Designing a minibinder for rosid NAD(P)H dehydrogenase (quinone)

The target is NAD(P)H dehydrogenase (quinone) from rosids, possibly a single domain of it: MEAAVASKPVIKVAAICGSLRKASNNRGLIRTALELTKESIAGIQMEYIDISPLPMLDTDLEVDGKFPPAVEAFRQKILESDSILFASPEYNFSLTAPLKNALDWASRPPNVWADKAAAIVTSGKV

The starting binder: MYIIVTLFFFSDDGIDNLYTFVFDDDDDDDDFVAILLYNKDNKEIRFLILPKKNGKLKIIEITR

Predicted structure:
Amino acid sequence: MEAAVASKPVIKVAAICGSLRKASNNRGLIRTALELTKESIAGIQMEYIDISPLPMLDTDLEVDGKFPPAVEAFRQKILESDSILFASPEYNFSLTAPLKNALDWASRPPNVWADKAAAIVTSGKV
Amino acid sequence: MYIIVTLFFFSDDGIDNLYTFVFDDDDDDDDFVAILLYNKDNKEIRFLILPKKNGKLKIIEITR
Repeated sequence: MEAAVASKPVIKVAAICGSLRKASNNRGLIRTALELTKESIAGIQMEYIDISPLPMLDTDLEVDGKFPPAVEAFRQKILESDSILFASPEYNFSLTAPLKNALDWASRPPNVWADKAAAIVTSGKV
Repeated sequence: MYIIVTLFFFSDDGIDNLYTFVFDDDDDDDDFVAILLYNKDNKEIRFLILPKKNGKLKIIEITR
């Protein structure tokens, strides 16, 4: 069993793209990071997490203290990660709407972002 | 065009901005990826900047 024999902690990185459209550069950056970490960097597992299934934040969607299934799945993946890589364009010198929505859902108590280091790579035009 | 890489930490109460890097589009490299590594044992945070096209790896180490 290969992974069990390594016995070093594996660092799990959640990779999130803030653009849902044809932001090929930002999705390309995530794809390259996934390939390079898998092929060239031991001790890192990076997983792309698609935010497109997340509904727009609406706390009326929480029924009996439960998040919608897509939100719960997203929050669980963030909880299990050690750090986060975001690749996102800027929109009005700030976050894209889909990315902000993901941040808000996973920050609903209990905050699953807590105690994680993160990087965001953004590109600005004009 | 600019590429901005911001490194930050999610604390219990908010976000601690650690570093911000700005890369001018017409400098030497266009394609790169920043990857965060967090070592729980010694609280070390490292960043890898990986060129997308050139295959060179560049590590920026930042200890918290």

Every structure and outcome here reflects how a prediction model sees the interface, and none was measured in a lab.

1. Problem: What does Ile4Thr + Ser11Thr do for the starting binder? Solution: The pair is expected to help, and this variant becomes the current lead. The model cannot place the starting binder reliably, but Thr4 now hydrogen-bonds to target Thr122, backbone to backbone, as neighboring strands do in a sheet. Binder Thr11 only grazes target Asn111 and Ala114. Either substitution could be responsible for the gain.

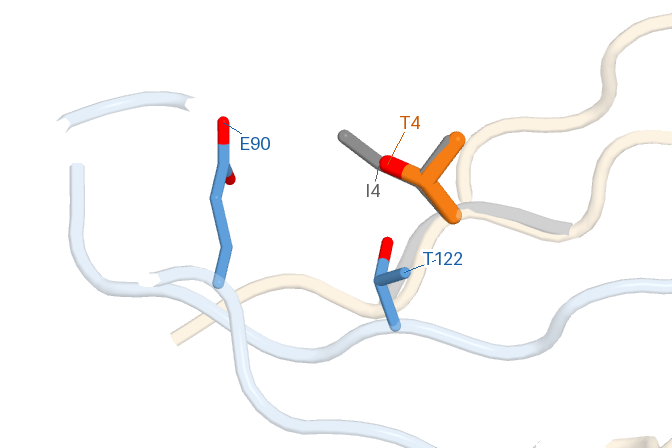
Ile4Thr, with the old side chain in gray, the new one in orange, and target Glu90 and Thr122 in blue. Dashes in these pictures mark polar contacts in a single prediction; some don't hold up in repeat predictions, and the text doesn't count them.

2. Problem: How does Asp12Pro + Ile35Pro + Leu37Pro fare? Solution: Predicted affinity is far higher, making this the current lead. The binder shifts, and its residue 35 leaves target Thr37 and Met46 to nestle against Ser83, Ile84 and Ala117 through Ala119, with a backbone hydrogen bond to Ser83. Proline's compact ring plausibly suits this alanine-rich surface. Binder Pro37 keeps target Ile11 and trades Ile44 for Asp82, while binder Pro12 removes a negative charge near target Asp115, probably easing repulsion. In the new pose, binder Phe32 also settles on the target helix at Ala33, Leu36 and Thr37.

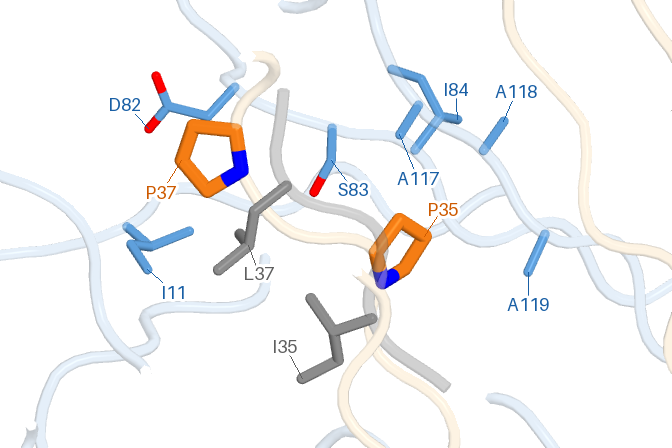
Ile35Pro + Leu37Pro, with the old binder overlaid on the new pose, near target Ile11, Asp82 to Ile84 and Ala117 to Ala119.

3. Problem: What comes of Tyr2Leu + Phe9Leu + Asn17Tyr + Asp30Arg? Solution: The variant is predicted to bind more tightly and takes over as the current lead. Binder Arg30 rests on target Thr32, where the aspartate only brushed target Leu36. Binder Leu2 keeps its backbone bond to target Gly124 but gives up Val126, binder Leu9 retains only target Lys116, and binder Tyr17 makes no lasting contact. The gain may be partly indirect, since binder Met1, Leu7 and Leu57 all pick up contacts.

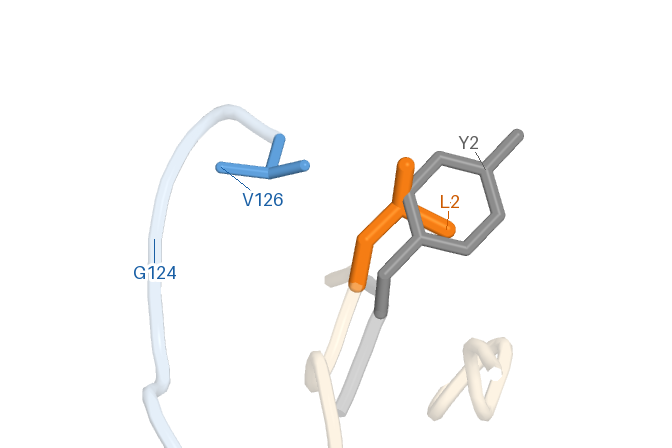
Tyr2Leu beside target Gly124 and Val126.

4. Problem: What is the effect of Met1Gln + Phe32Trp? Solution: It is expected to hurt, so the current lead stays. Binder residue 1 moves from target Ser123 to Lys125. Binder Trp32 covers the same target residues as the phenylalanine (Ala33, Leu36, Thr37, Ile41 and Met46), so the larger ring reaches nothing new. The contacts do not explain the decline.

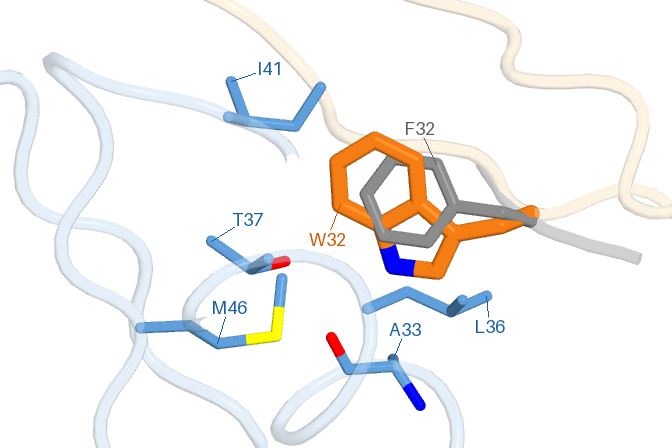
Phe32Trp with target Ala33, Leu36, Thr37, Ile41 and Met46.

5. Problem: What happens with Leu2Tyr + Pro35Asp + Pro37Lys? Solution: This variant is predicted to bind far more weakly and is dropped. Binder Tyr2 recovers target Val126, but Asp35 and Lys37 lose the prolines' hold on the target, and the pose shifts. A likely reason is that the largely nonpolar patch around target Ile84 and Ala117 cannot repay the cost of stripping water from an aspartate.

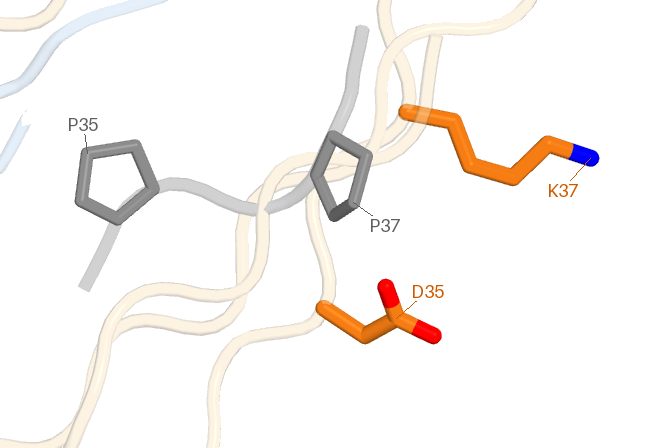
Pro35Asp + Pro37Lys, with the old binder overlaid on the new pose and no target residue near enough to draw.

6. Problem: How does Met1Ser + Asp31Ile + Asp41Glu compare? Solution: The combination is predicted to boost binding and becomes the current lead. Binder Ser1 lies against target Lys125, whereas the methionine met Ser123. Binder residues 31 and 41 have no steady partner on the target before or after, so the contacts leave the gain largely unexplained.

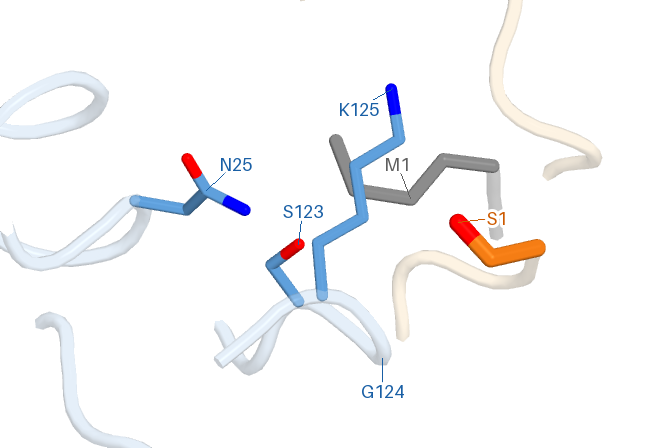
Met1Ser near target Asn25, Ser123, Gly124 and Lys125.

7. Problem: What does Thr6Ile + Tyr19Glu + Ile31Val + Ile45Ala do? Solution: Predicted affinity is about the same, and the current lead is kept. Binder Ile6 preserves both the backbone bond and the packing with target Ile120, perhaps because isoleucine, like threonine, is beta-branched and comfortable in a strand. Binder residues 19 and 31 stay off the interface. Binder Ala45 loses a faint touch on target Ala117, and binder Leu9 slips off target Lys116, with no evident net cost.

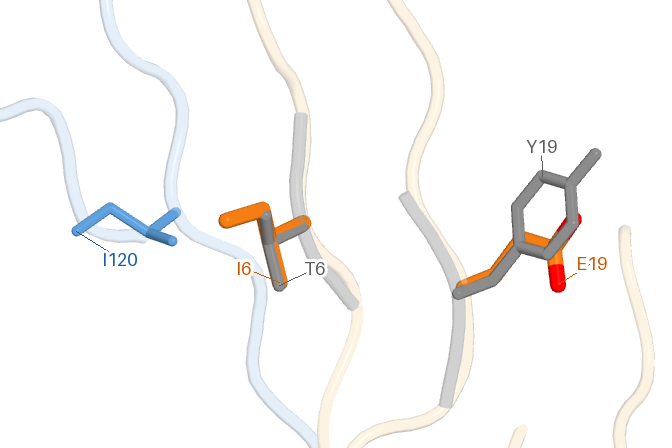
Thr6Ile + Tyr19Glu, shown with target Ile120.

8. Problem: How does the binder respond to Ile31Tyr + Pro37Phe? Solution: By the model it is less likely to bind, so neither substitution is kept. Binder Tyr31 finds no partner, while Phe37 holds on to target Ile11 but loses Asp82. Contacts gained elsewhere do not compensate. Proline may serve this loop better because it restricts the backbone's shape.

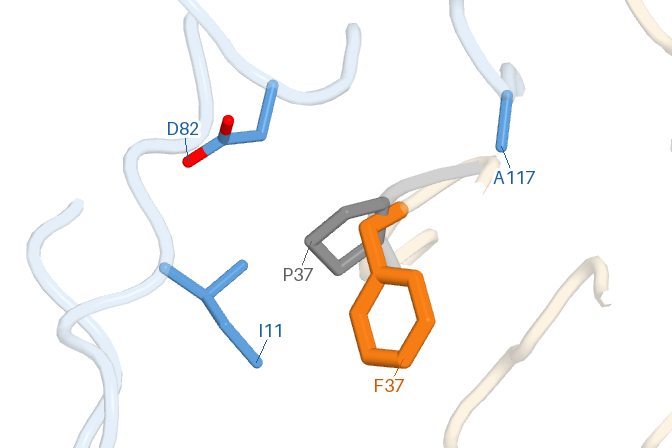
Pro37Phe beside target Ile11, Asp82 and Ala117.

9. Problem: What follows from Leu9Ile + Phe32His + Tyr38Trp? Solution: Predicted affinity is much lower, and the current lead stands. Binder Phe32 spans target Ala33, Leu36, Thr37 and Ile41, but histidine keeps only Leu36, suggesting that a smaller, polar ring is a poor match for this greasy surface. Binder Ile9 also loosens from target Lys116, while binder Trp38 still meets target Asp115.

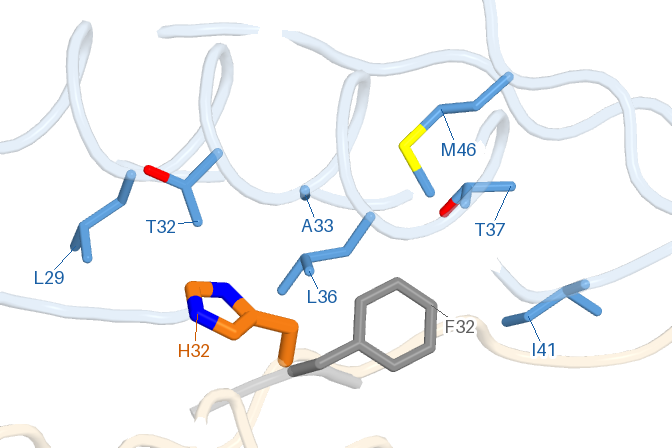
Phe32His among target Leu29, Thr32, Ala33, Leu36, Thr37, Ile41 and Met46.

10. Problem: What about Phe10Tyr + Leu36Met + Leu48Lys? Solution: The set is expected to hurt badly and is discarded, with no reliable pose to inspect. In the current lead, Phe10 sits among target Phe86, Leu103, Trp113 and Ala118, binder Leu48 leans on target Ile41, and binder Leu36 makes only glancing contacts. A hydroxyl in that hydrophobic pocket or a charge beside target Ile41 could each be costly.

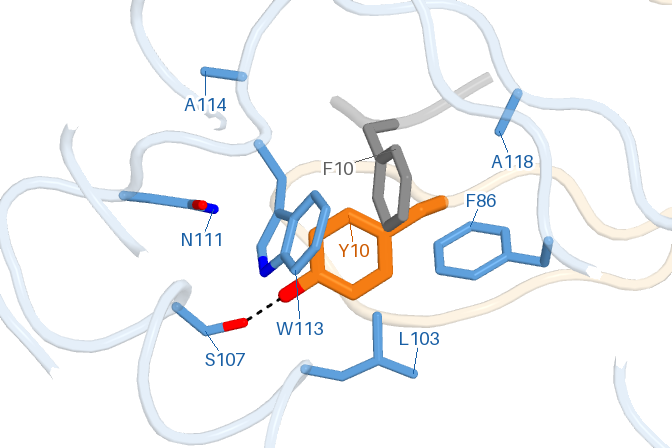
Phe10Tyr with target Phe86, Leu103, Ser107, Asn111, Trp113, Ala114 and Ala118.

11. Problem: How does Ser1Gly + Leu9Val + Leu36Gln turn out? Solution: It is predicted to diminish binding sharply and is set aside. Binder Gly1 hardly reaches target Lys125, and binder Val9 moves from target Lys116 to Ala117, which binder Phe47 no longer contacts. Binder Gln36 skims the same residues as the leucine, including target Ile11 and Ile44. Its polar amide may be unwelcome there, though such light contacts are thin evidence for so large a drop.

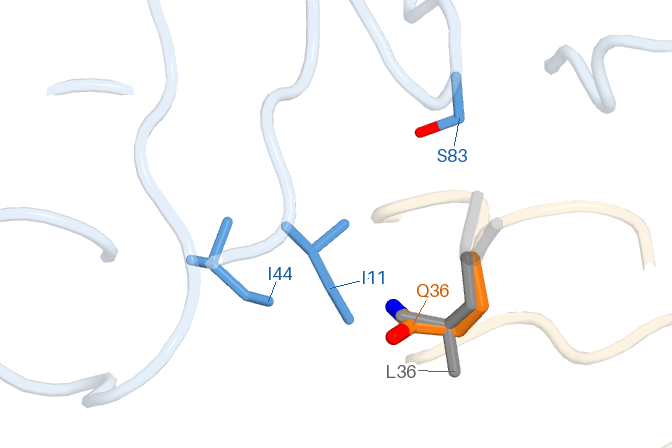
Leu36Gln near target Ile11, Ile44 and Ser83.

12. Problem: What does the model make of Thr4Val + Thr11Ala + Phe47Val? Solution: It predicts far weaker binding, so the current lead remains. Binder Val4 lacks threonine's hydroxyl but keeps the backbone bond to target Thr122. The smaller binder Val47 no longer reaches target Ala117. In the binder's loop, Ala11 loses its light contacts and Pro12 lets go of target Asn111 and Ala114. The damage may therefore be spread over several sites.

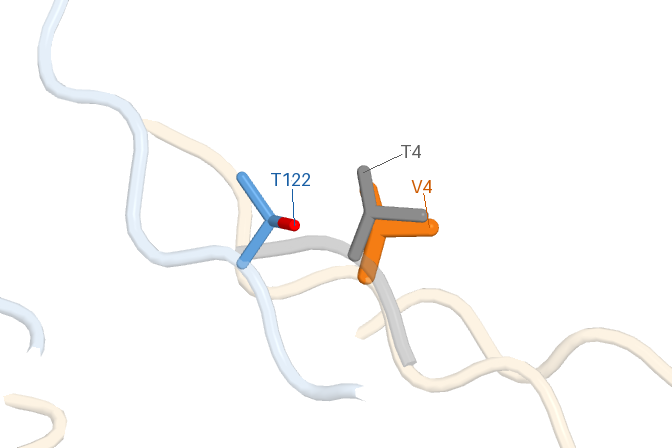
Thr4Val next to target Thr122.

13. Problem: What results from Phe10Leu + Pro37Lys + Leu48Phe? Solution: The variant is much less likely to bind, by the model, and is not kept. Binder Leu10 retains its backbone bonds and gains packing on target Ile84 and Lys116, but loses Phe86 and Leu103, so it probably underfills the pocket. Binder Lys37 keeps target Asp82 while losing Ile11, and binder Phe48 still rests on target Ile41.

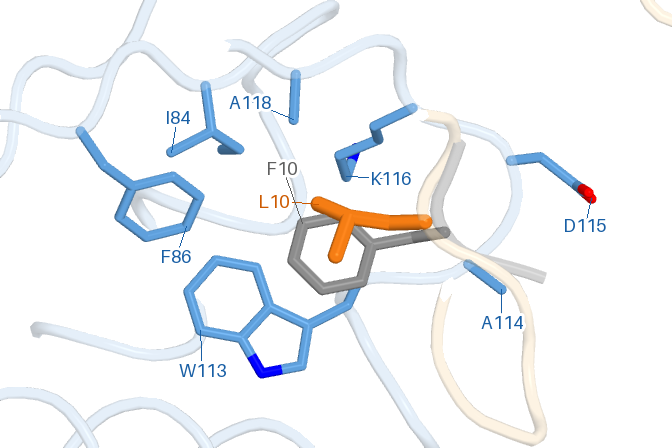
Phe10Leu with target Ile84, Phe86, Trp113 to Lys116 and Ala118.

14. Problem: How does Phe10Trp + Ile31Val + Phe32Gly perform? Solution: Predicted affinity is lower, leaving the current lead in place. Binder Trp10 keeps target Leu103 and Trp113 but loses Phe86 and Ala118, as though the bigger ring cannot seat the same way. Binder Gly32, with no side chain, only skims the target helix, as does Val31. Binder Leu50 now meets target Leu36 and Ile41, which may offer some compensation.

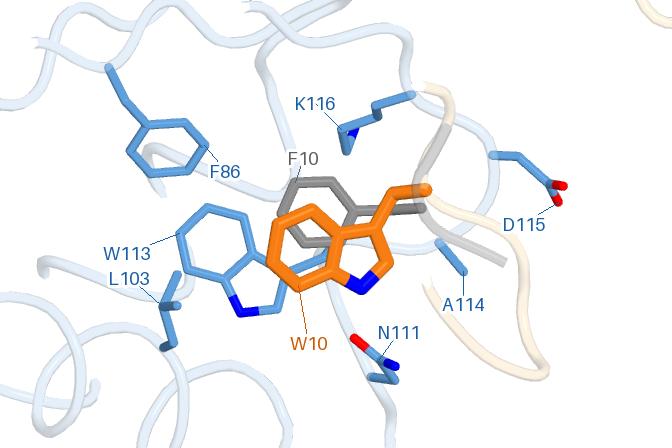
Phe10Trp with target Phe86, Leu103, Asn111 and Trp113 to Lys116.

15. Problem: What changes with Val33Leu + Lys40Arg + Leu57Ile? Solution: These conservative substitutions are expected to hurt and are left behind. Binder Arg40 preserves the salt bridge to target Asp115, and binder Ile57 keeps target Ile41 while adding Ser40. Binder Leu33, however, leaves target Ala119 for Ala33 and Leu36, and binder Phe32 loses target Leu36, Thr37 and Ile41. The longer side chain seems to crowd its neighbor out.

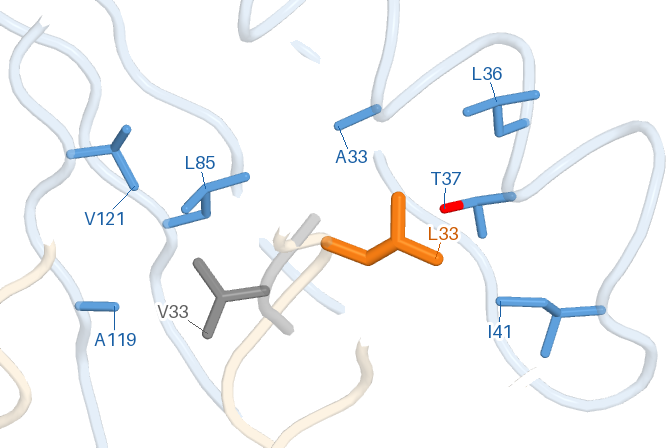
Val33Leu among target Ala33, Leu36, Thr37, Ile41, Leu85, Ala119 and Val121.

16. Problem: What is the outcome of Val5Tyr + Phe10His + Leu48Met? Solution: Binding is predicted to be far weaker, and the current lead holds. Binder His10 loses the pocket contacts and the backbone bonds to target Asp115 and Lys116, bonding to Ala118 instead. Binder Tyr5 moves from target Val121 to Ser123, and binder Leu2 detaches from target Gly124. Together these suggest that the strand slides along its partner. Binder Met48 keeps target Ile41 and adds Ile44.

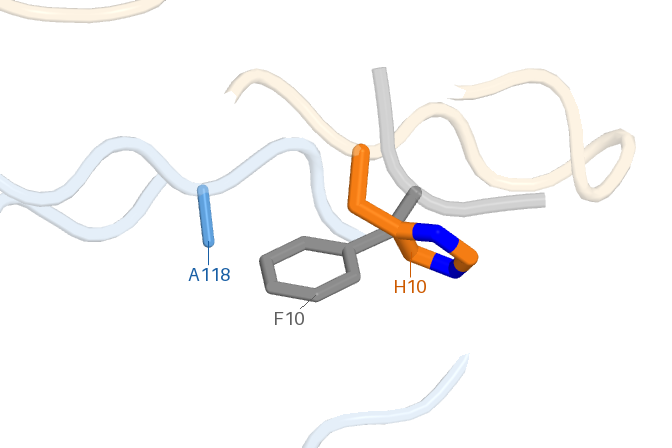
Phe10His beside target Ala118, with the old binder overlaid on the new pose.

17. Problem: Where does Ser1Tyr + Ile3Ser + Phe8Asp take the design? Solution: It is predicted to diminish binding greatly and is dropped, as the model cannot settle on a pose. In the current lead, Phe8 lies against target Phe86, Ala118, Ala119 and Ile120, while binder Ser1 and Ile3 make more limited contacts. Swapping that ring for a short, charged side chain on a nonpolar surface is the likeliest cause, though it is not tested alone.

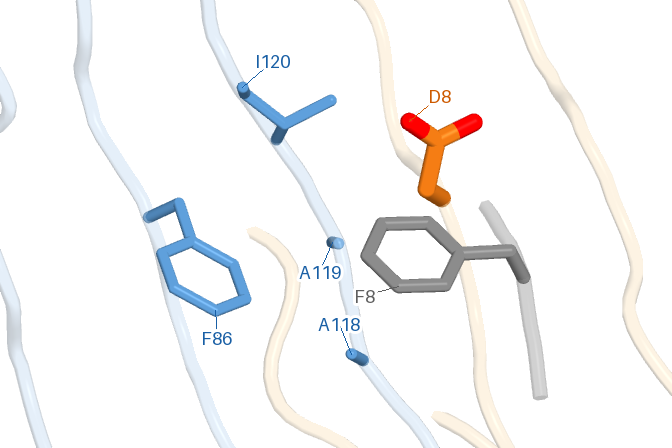
Phe8Asp, with the variant overlaid on the earlier pose, near target Phe86 and Ala118 to Ile120.

18. Problem: How does Phe8Arg + Pro12Lys + Tyr38Arg + Leu50Lys fare? Solution: Predicted affinity falls steeply, no dependable pose emerges, and the current lead is unchanged. Binder Arg8 would put a charge on the nonpolar patch around target Phe86. The variant also replaces binder Pro12, which holds target Asn111 and Ala114, and binder Leu50, which brushes target Leu36. Any attraction between binder Arg38 and target Asp115, the tyrosine's partner, is apparently not enough.

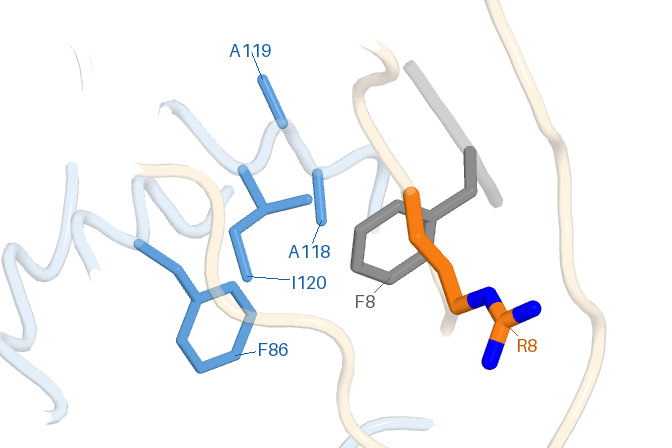
Phe8Arg, with the variant overlaid on the earlier pose, near target Phe86 and Ala118 to Ile120.

19. Problem: What does Val5Phe + Val33His + Leu48Gln bring? Solution: By the model this variant is far less likely to bind, and it is not adopted. Binder Phe5 still contacts target Val121, but binder His33 and Gln48 lose target Ala119 and Ile41, respectively. Binder Phe32 and Pro35 also shed some packing. Polar groups appear ill suited to these hydrophobic spots.

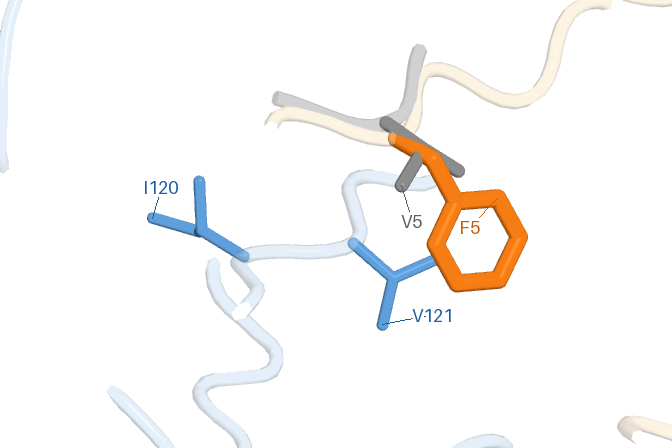
Val5Phe beside target Ile120 and Val121.

The best design overall is variant 6, which accumulates the substitutions of variants 1, 2, 3 and 6. It has a confidently modelled interface and is predicted to bind far more tightly than the starting binder.

Its sequence: SLITVTLFLFTPDGIDYLYTFVFDDDDDDRIFVAPLPYNKENKEIRFLILPKKNGKLKIIEITR

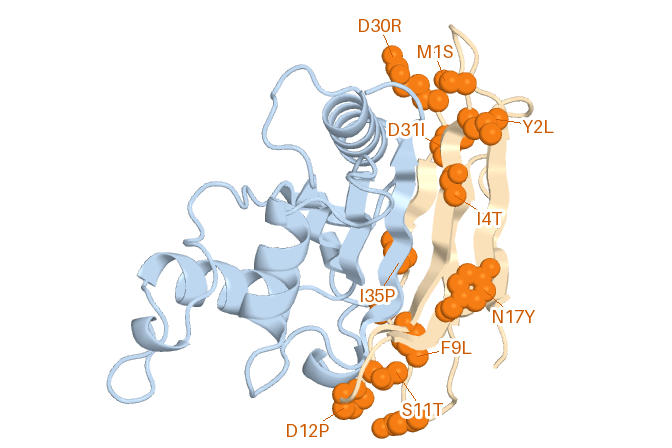
The final complex, with the target in pale blue, the binder in pale orange and the side chains that differ from the start as orange spheres.

The predictions favor a binder whose first strand pairs with the target backbone, from binder Leu2 at target Gly124 to binder Phe10 at target Asp115 and Lys116. Along that strand, phenylalanine is preferred at positions 8 and 10, facing the hydrophobic surface formed by target Phe86, Leu103, Trp113 and Ile120. Binder position 6 appears to accept threonine or isoleucine.

Beyond that strand, they favor binder Phe32 against the target helix, a small Val33 on target Ala119, and prolines at binder positions 12, 35 and 37. Nonpolar binder residues complete the interface, with Phe47 on target Ala117 and both Leu48 and Leu57 on target Ile41. Target Asp115 takes a positive partner at binder position 40.

The predictions argue against charges at binder positions 8, 35 and 37, polar side chains at 32, 33 and 48, a negative charge near target Asp115, and resizing the rings at 10 and 32 or making the one at 10 more polar. Because every variant combines substitutions, each of these preferences is an inference.